User: I'd like to learn what makes a binder better against a histidine kinase from Pyrinomonas. The sequence I have may be only one domain of it.
Target: MDQVALAELGRAFAETAHDIKNRLGGLKLYATFLRKKLAQGERPVDELEALDKLIAGLDGAAEELAYVVRYARPVTLQTRAEIDLVQLVSRIGSECGHAIVCESDECRGQFDGLALSEALRALWAGARDSQLKIRLKRDGAGAVIEWQDTASESHLASIRRMYGERIVCAHGGRVERKSALVRVNLPLGS
The binder is a two-helix minibinder.
Starting design: HLSKPELKSLIQMVQRILKETKSNIIDVINVIGSGKAKKRFKEELATVEGWLATMDRYYAMNEAIN

The two are predicted to dock like this:
């Protein structure tokens, strides 16, 4: 009973959040069009400043709502395949502008490569203010990915961490945080 | 599917987003000179206020689930 009611509420919330994201996108488009139209004439600075503030706020809202909608959807690992974490971590870390240090030549495990890539992007996007140094090492039957994260807290960083951690946990892993140190543990399989 | 604490956190994130959006729309309404634009933003404000009411209802429903 309680689990059914919670699931129904969660679905209603996710549908509403998706609608909010889309409607605020439309509001941003209108505000942007209006701001450009008004800037062609001589307008009071206050009008343009208020529109700029609204547009910037809607940009931030769009980023946060995208992760809220993603988080509210069920996590389904579609395809597990043998993935070399050295190659995956190096590729995603480079795409995010980070330095990668791998202590092994290879580190193979059974993962959904697309899902894990998305989780790593979410976890590493939260440190955009500084380049991370990401270390990958093998620890017995698992792998450890760790970095120092000194980025300031934000609502966007929080939802990105929640989302990334959910995918790591779906693979049987865990995310640990001690002060600035973030450590991702992933089982490699047997 | 979401746990109660997860859903609570997500609802609160959306509430904060909507409150900030409401405040920014009000600031535009207070300074915009075009009557047509002001009317459009008042309509958007009403929509945002409706979503806040919906989020408040979801919050209460989530709190009521055992």
């Amino acid at each position: 009973m309680d689990q059914v009611a919670l699931a129904e509420l969660g679905r209603a919330f996710a549908e509403t959040a998706h609608d909010i994201k889309n409607r605020l996108g439309g509001l941003k488009l209108y505000a942007t069009f209006l701001r450009k139209k008004l800037a062609q004439g001589e307008r009071p600075v206050d009008e343009l400043e208020a529109l700029d503030k609204l547009i910037a706020g809607l940009d931030g809202a769009a980023e946060e709502l995208a992760y809220v909608v993603r988080y509210a959807r069920p996590v389904t690992l579609q395809t597990r395949a043998e993935i070399d974490l050295v190659q995956l971590v190096s590729r995603i870390g480079s795409e995010c502008g980070h330095a990668i240090v791998c202590e092994s030549d290879e580190c193979r495990g059974q993962f959904d490569g697309l899902a894990l890539s998305e989780a790593l992007r979410a976890l590493w996007a939260g440190a955009r203010d500084s380049q991370l140094k990401i270390r990958l090492k093998r620890d017995g039957a698992g792998a450890v990915i760790e970095w120092q994260d000194t980025a300031s807290e934000s609502h966007l960083a929080s939802i990105r961490r929640m989302y990334g951690e959910r995918i790591v946990c779906a693979h049987g892993g865990r995310v640990e945080r001690k002060s600035a140190l973030v450590r991702v543990n992933l089982p490699l399989g047997s | 599917h979401l746990s109660k604490p997860e859903l609570k956190s997500l609802i609160q994130m959306v509430q904060r987003i909507l409150k900030e959006t409401k405040s920014n729309i009000i600031d535009v309404i207070n300074v915009i000179g075009s009557g047509k634009a002001k009317k459009r933003f008042k309509e958007e404000l009403a929509t945002v206020e409706g979503w806040l009411a919906t989020m408040d209802r979801y919050y209460a429903m989530n709190e009521a689930i055992n």
How does it sit?

Model: Both of its helices lie against a largely helical surface of the target. On the first helix, Leu7, Leu10, Ile11 and Val14 gather around the target's Phe13, while Glu6 hydrogen-bonds to the target's Tyr71 and Arg16 forms a salt bridge with its Glu64. Further along, Val28 meets the target's Ala50, Leu51 and Leu54. On the second helix, Phe41, Trp51, Met55 and Tyr58 cover a stretch from the target's Leu34 back to its Leu9. Structures and outcomes here are all model predictions; none has been measured in an experiment.

User: Start with the second helix. What does Trp51Phe do?

Model: That substitution is predicted to leave binding about the same, so the starting design remains the template. Trp51 touches the target's Ile20, Arg23 and Leu24. Phe51 keeps the first two, loses Leu24 and gains Asp19. The likely reason is that a smaller aromatic ring still fills most of this greasy site.

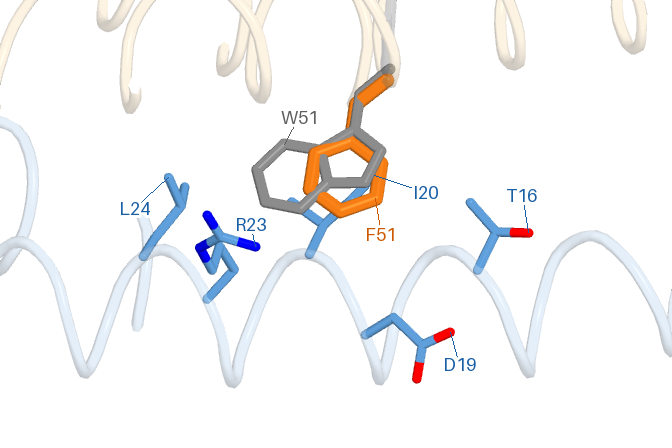
Close-up of Trp51Phe, with the old side chain in gray, the new one in orange and the target's Asp19, Ile20, Arg23 and Leu24 among the residues in blue. Only one of the repeated predictions is pictured each time, with dashes for its possible hydrogen bonds; the text follows the consensus of the predictions, so the two can differ.

User: And Ile32Tyr, in the loop between the helices?

Model: No real change is expected, and the template stays as it is. Ile32 rests against the target's Glu47. Tyr32 keeps that contact and adds the target's Leu38, yet the extra contact brings no predicted gain. The contacts alone don't say why.

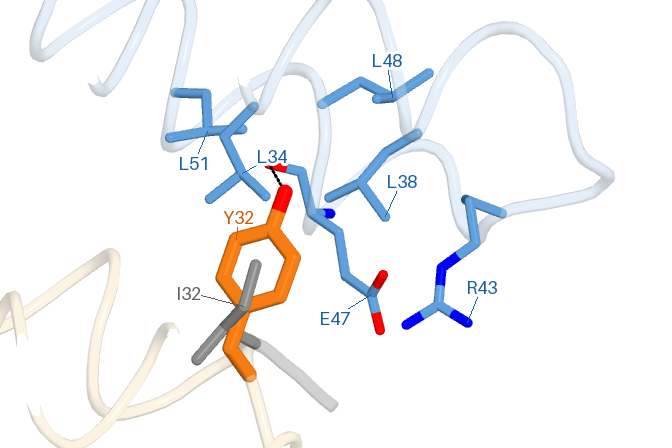
Close-up of Ile32Tyr beside the target's Leu38 and Glu47.

User: Back on the first helix, what about Glu6Phe together with Met13Leu?

Model: This pair is predicted to bind more tightly, and the variant becomes the new template. Glu6 has a hydrogen bond to the target's Tyr71. Phe6 gives that up but still touches Tyr71, and it reaches the target's Ile159, Met162, Tyr163 and Arg166 as well. Leu13 keeps Met13's contact with Ile159 and adds Val68. A large aromatic side chain probably suits this mostly hydrophobic patch, but with two substitutions made at once, the gain can't yet be assigned to either.

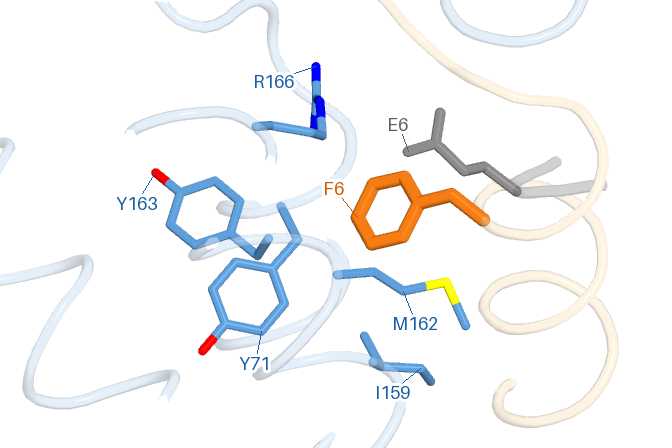
Close-up of Glu6Phe among the target's Tyr71, Ile159, Met162, Tyr163 and Arg166.

User: Then put the acid back: Phe6Glu, with Leu13 left in place?

Model: The reversal is expected to hurt, so the template keeps Phe6. Glu6 recovers its hydrogen bond to the target's Tyr71 but loses Ile159, Met162, Tyr163 and Arg166. Because Leu13 is present on both sides of this comparison, it isolates position 6: Phe is favored there over Glu. The inference is that one polar bond doesn't make up for the lost hydrophobic contact.

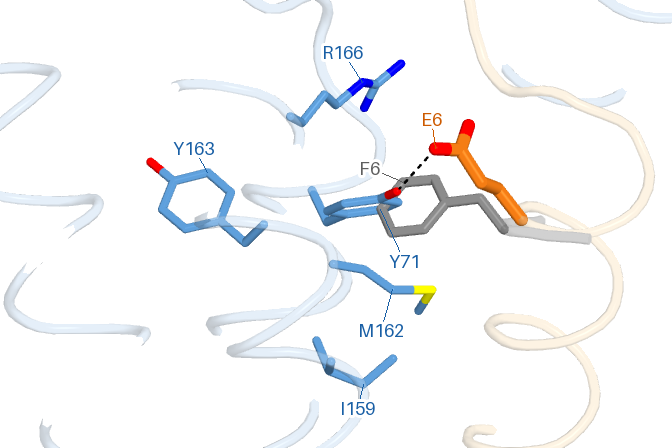
Close-up of Phe6Glu, showing the target's Tyr71, Ile159, Met162, Tyr163 and Arg166.

User: Next, Ser9Ile with Asn24Asp?

Model: Together they are predicted to bind more weakly, and the template is unchanged. Ser9 touches the target's Ile159, and its backbone hydrogen-bonds to the target's His155. Ile9 gains Met162 but loses that backbone bond. Asp24 keeps Asn24's contacts with the target's Lys53 and Leu54 and adds a salt bridge to Lys53. The lost bond at position 9 is a plausible cause, though this pair alone can't settle it.

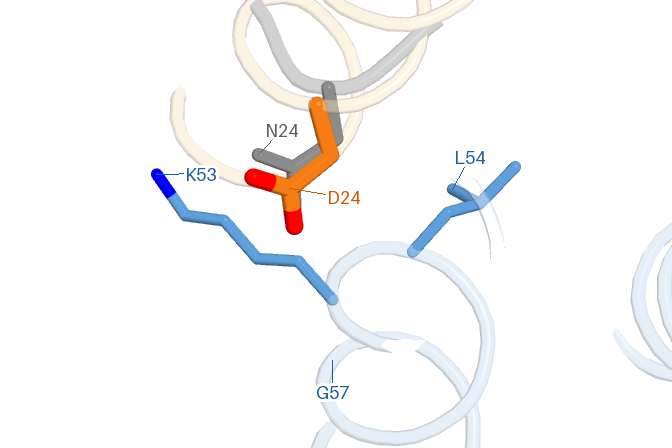
Close-up of Asn24Asp near the target's Lys53 and Leu54.

User: What about Ser3Glu, near the start of the first helix?

Model: It is expected to help, and this variant takes over as the template. Ser3 makes only slight contact with the target's Leu6. Glu3 sits more firmly against Leu6 and forms a salt bridge with the target's Arg166. Neighboring Leu2 also shifts its contacts to the target's Glu165, Arg166 and Cys169. This is a single substitution, so the gain belongs to it, and the pairing of opposite charges is a likely contributor.

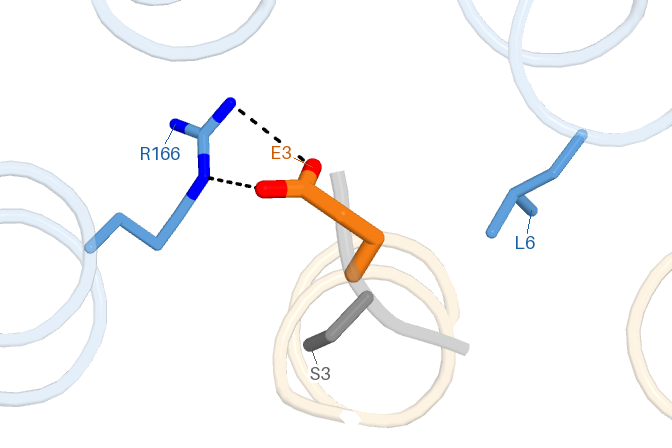
Close-up of Ser3Glu with the target's Leu6 and Arg166.

User: Now two lysines, Gly33Lys and Tyr58Lys?

Model: The pair is predicted to come out about level with the template, which is kept. Lys33 retains the backbone hydrogen bond to the target's Glu47 and adds side-chain contact with it. Tyr58 touches the target's Leu9, Ala12, Phe13 and Thr16 and hydrogen-bonds to Thr16, whereas Lys58 keeps little more than a brush with Leu9. A loss that size might be expected to cost something. One substitution may offset the other, but the contacts don't show it.

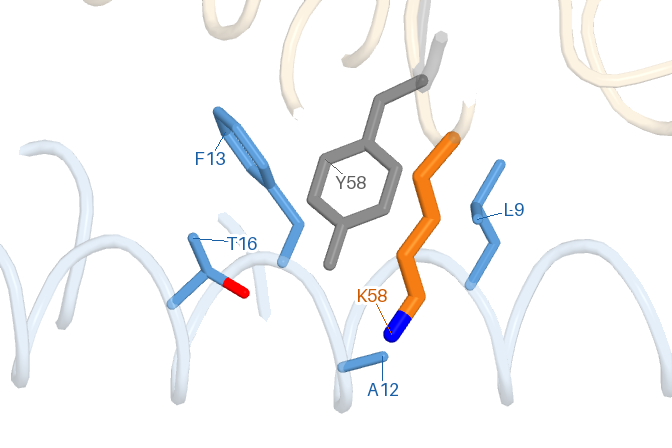
Close-up of Tyr58Lys and the target's Leu9, Ala12, Phe13 and Thr16.

User: Would Pro5Ile with Gly33Phe do more?

Model: It isn't expected to; the prediction is again roughly even, and the template stands. Ile5 makes fuller contact with the target's Met162 than Pro5 does. Phe33 keeps the backbone hydrogen bond to the target's Glu47 and spreads onto Leu38 and Arg43. Meanwhile Glu3 loses its contact with Leu6, and Ala37 loses Leu34. Those small losses may cancel the gains.

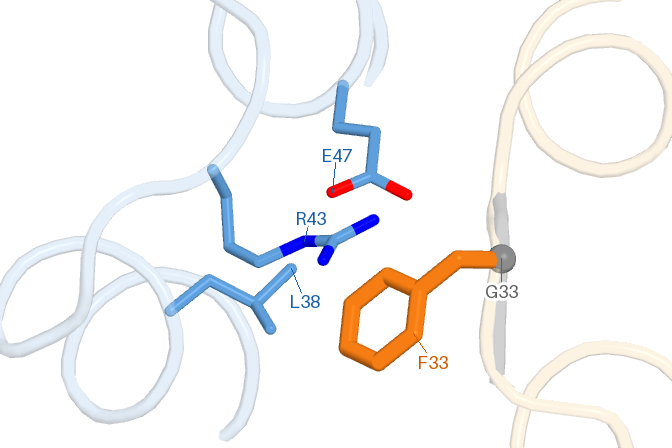
Close-up of Gly33Phe against the target's Leu38, Arg43 and Glu47.

User: Try Glu3Tyr plus Leu10Met.

Model: Little difference is predicted, so Glu3 and Leu10 both stay in the template. Tyr3 gives up the salt bridge but still touches the target's Leu6 and Arg166, and it adds Gly10. Met10 keeps every contact of Leu10: the target's Phe13, Val68, Tyr71, Ala72 and Ile159. Met is also hydrophobic and similar in size, which probably makes it an easy stand-in. At position 3, contact from an aromatic ring may partly replace the charge pairing, though the paired test leaves that open.

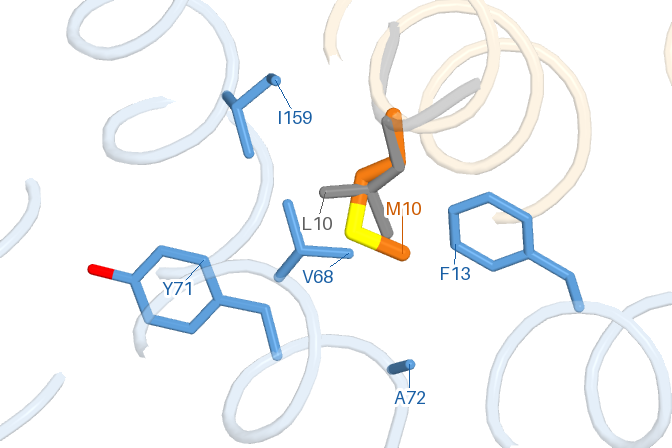
Close-up of Leu10Met surrounded by the target's Phe13, Val68, Tyr71, Ala72 and Ile159.

User: Can we see Asn24Asp by itself?

Model: Alone, it is predicted to be neutral, and the template keeps Asn24. Asp24 holds the contacts with the target's Lys53 and Leu54 and again adds a salt bridge to Lys53, without any predicted benefit. The template has changed since the earlier pair, but this result shifts suspicion for that weaker variant onto Ser9Ile.

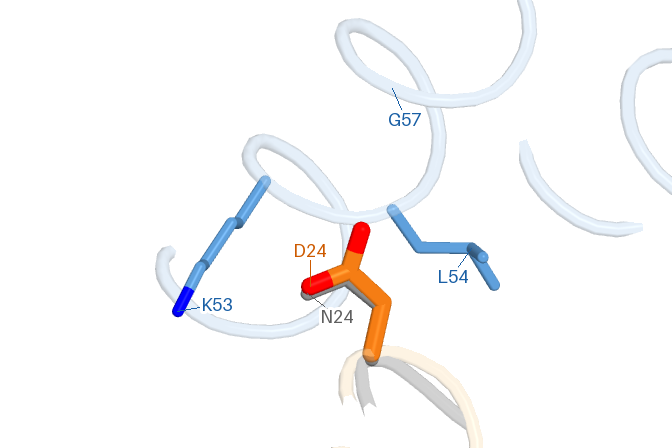
Close-up of Asn24Asp by the target's Lys53 and Leu54.

User: How about Leu7Asn with Met61Gln?

Model: This pair is expected to hurt, and the template doesn't change. Leu7 sits against the target's Leu9, Gly10 and Phe13. Asn7 loses all three and touches Met162 instead. Gln61 keeps Met61's contact with Leu9. The contacts point to position 7, where a polar side chain probably suits the greasy surroundings poorly, but neither substitution is tested alone.

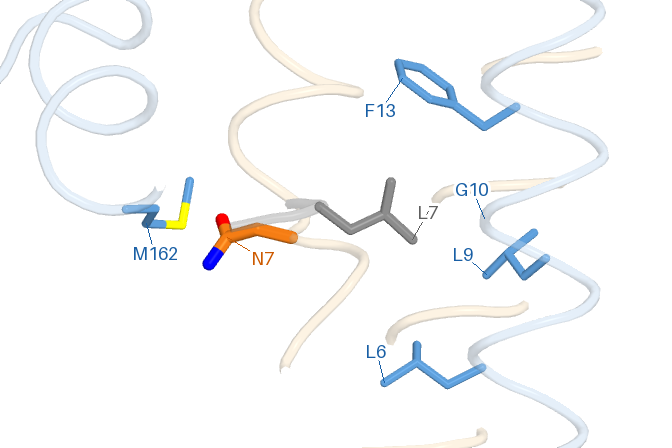
Close-up of Leu7Asn, with the target's Leu9, Gly10, Phe13 and Met162 among the residues drawn.

User: And Leu10His with Ile25Val?

Model: Here binding is predicted to be much weaker, and the template is retained. His10 keeps the target's Phe13, Val68 and Ile159 but loses Tyr71 and Ala72, and the backbone hydrogen bond from Ser9 to His155 disappears too. Val25 swaps the target's Leu27 for Leu54. A more polar ring at position 10 is a likely problem, since Val remains hydrophobic at 25, though the pair doesn't prove it.

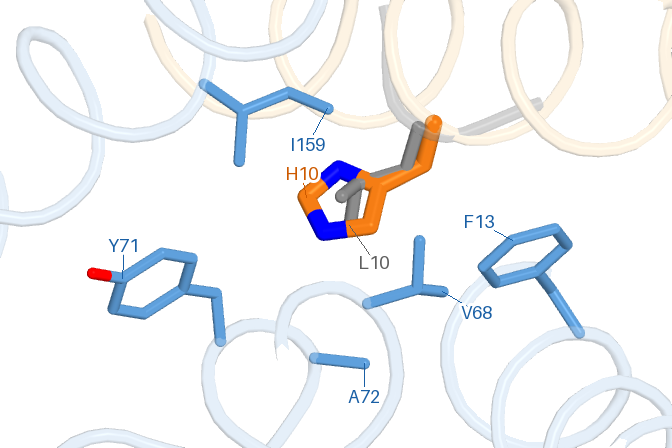
Close-up of Leu10His near the target's Phe13, Val68, Tyr71, Ala72 and Ile159.

User: Over to the second helix again: Thr47Val?

Model: The model sees no meaningful change, and Thr47 stays. Val47 makes firmer contact with the target's Arg23 than Thr47 does, while Trp51 loses its contact with Leu24. That exchange may be why nothing is gained overall.

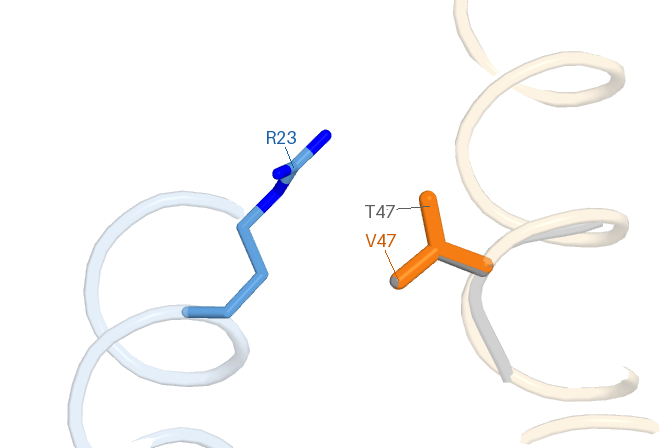
Close-up of Thr47Val next to the target's Arg23.

User: What if the charge is reversed nearby, with Glu44Lys?

Model: Binding is predicted to hold steady, and the template keeps Glu44. Glu44 has a salt bridge with the target's Arg23 and touches Leu27. Lys44 keeps only Leu27 and places a positive charge in a region that already has one. That would ordinarily seem unfavorable, so the contacts don't explain why there is no predicted penalty.

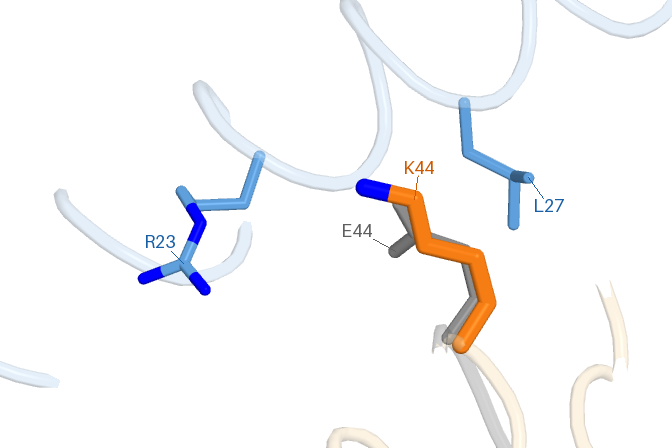
Close-up of Glu44Lys with the target's Arg23 and Leu27.

User: Last one: Arg40Lys?

Model: It is expected to make no clear difference, so the template stands. Both side chains are long and positively charged, and both rest on the target's Tyr30. That similarity probably accounts for the result.

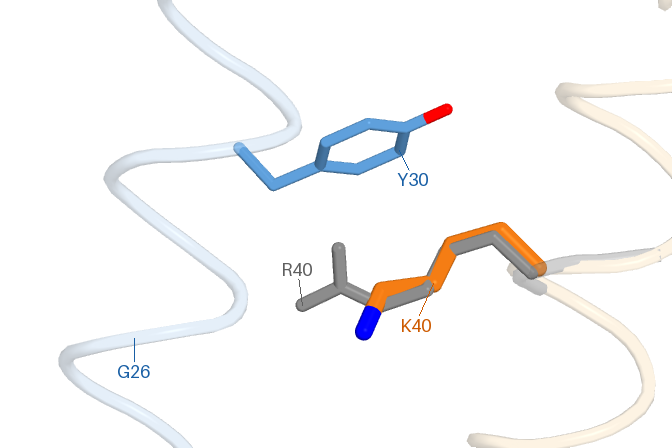
Close-up of Arg40Lys at the target's Tyr30.

User: So which design comes out best?

Model: The best is the template carrying Ser3Glu, Glu6Phe and Met13Leu, which is predicted to bind far more tightly than the starting design.
Final design: HLEKPFLKSLIQLVQRILKETKSNIIDVINVIGSGKAKKRFKEELATVEGWLATMDRYYAMNEAIN

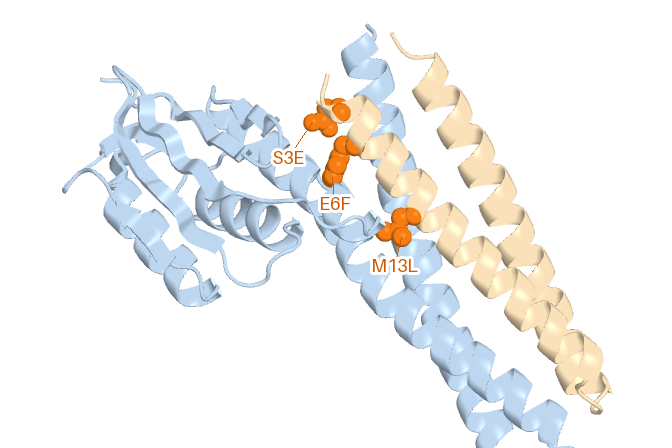
The whole final complex, with the target in pale blue, the binder in pale orange and the side chains that differ from the start as orange spheres.

User: What does this target want from a binder, then?

Model: The predictions favor care with the first half of the first helix. Position 6 has the clearest lesson: a large aromatic such as Phe, set among the target's Tyr71, Ile159, Met162, Tyr163 and Arg166, is preferred to Glu. At position 3, Glu beside the target's Arg166 improves on Ser; Tyr may also serve, though it is tested only alongside Leu10Met.

Positions 7 and 10 appear to need hydrophobic side chains facing the target's Phe13 and its neighbors. Leu suits both, and Met looks acceptable at 10. Asn at 7 and His at 10 are best avoided, with the caution that each comes with a second substitution. Position 9 seems to call for something small like Ser, as Ile there is the likelier culprit in its pair. Leu13 belongs to the best design, but its own contribution is never isolated.

Elsewhere the predictions are more forgiving. Trp51Phe, Ile32Tyr, Asn24Asp, Thr47Val, Glu44Lys and Arg40Lys are each close to neutral alone, so an added contact or salt bridge is no guarantee of tighter predicted binding. Phe41 and Val28 also make broad hydrophobic contact with the target, but no variant tests them, so keeping them is a cautious choice, not a demonstrated need.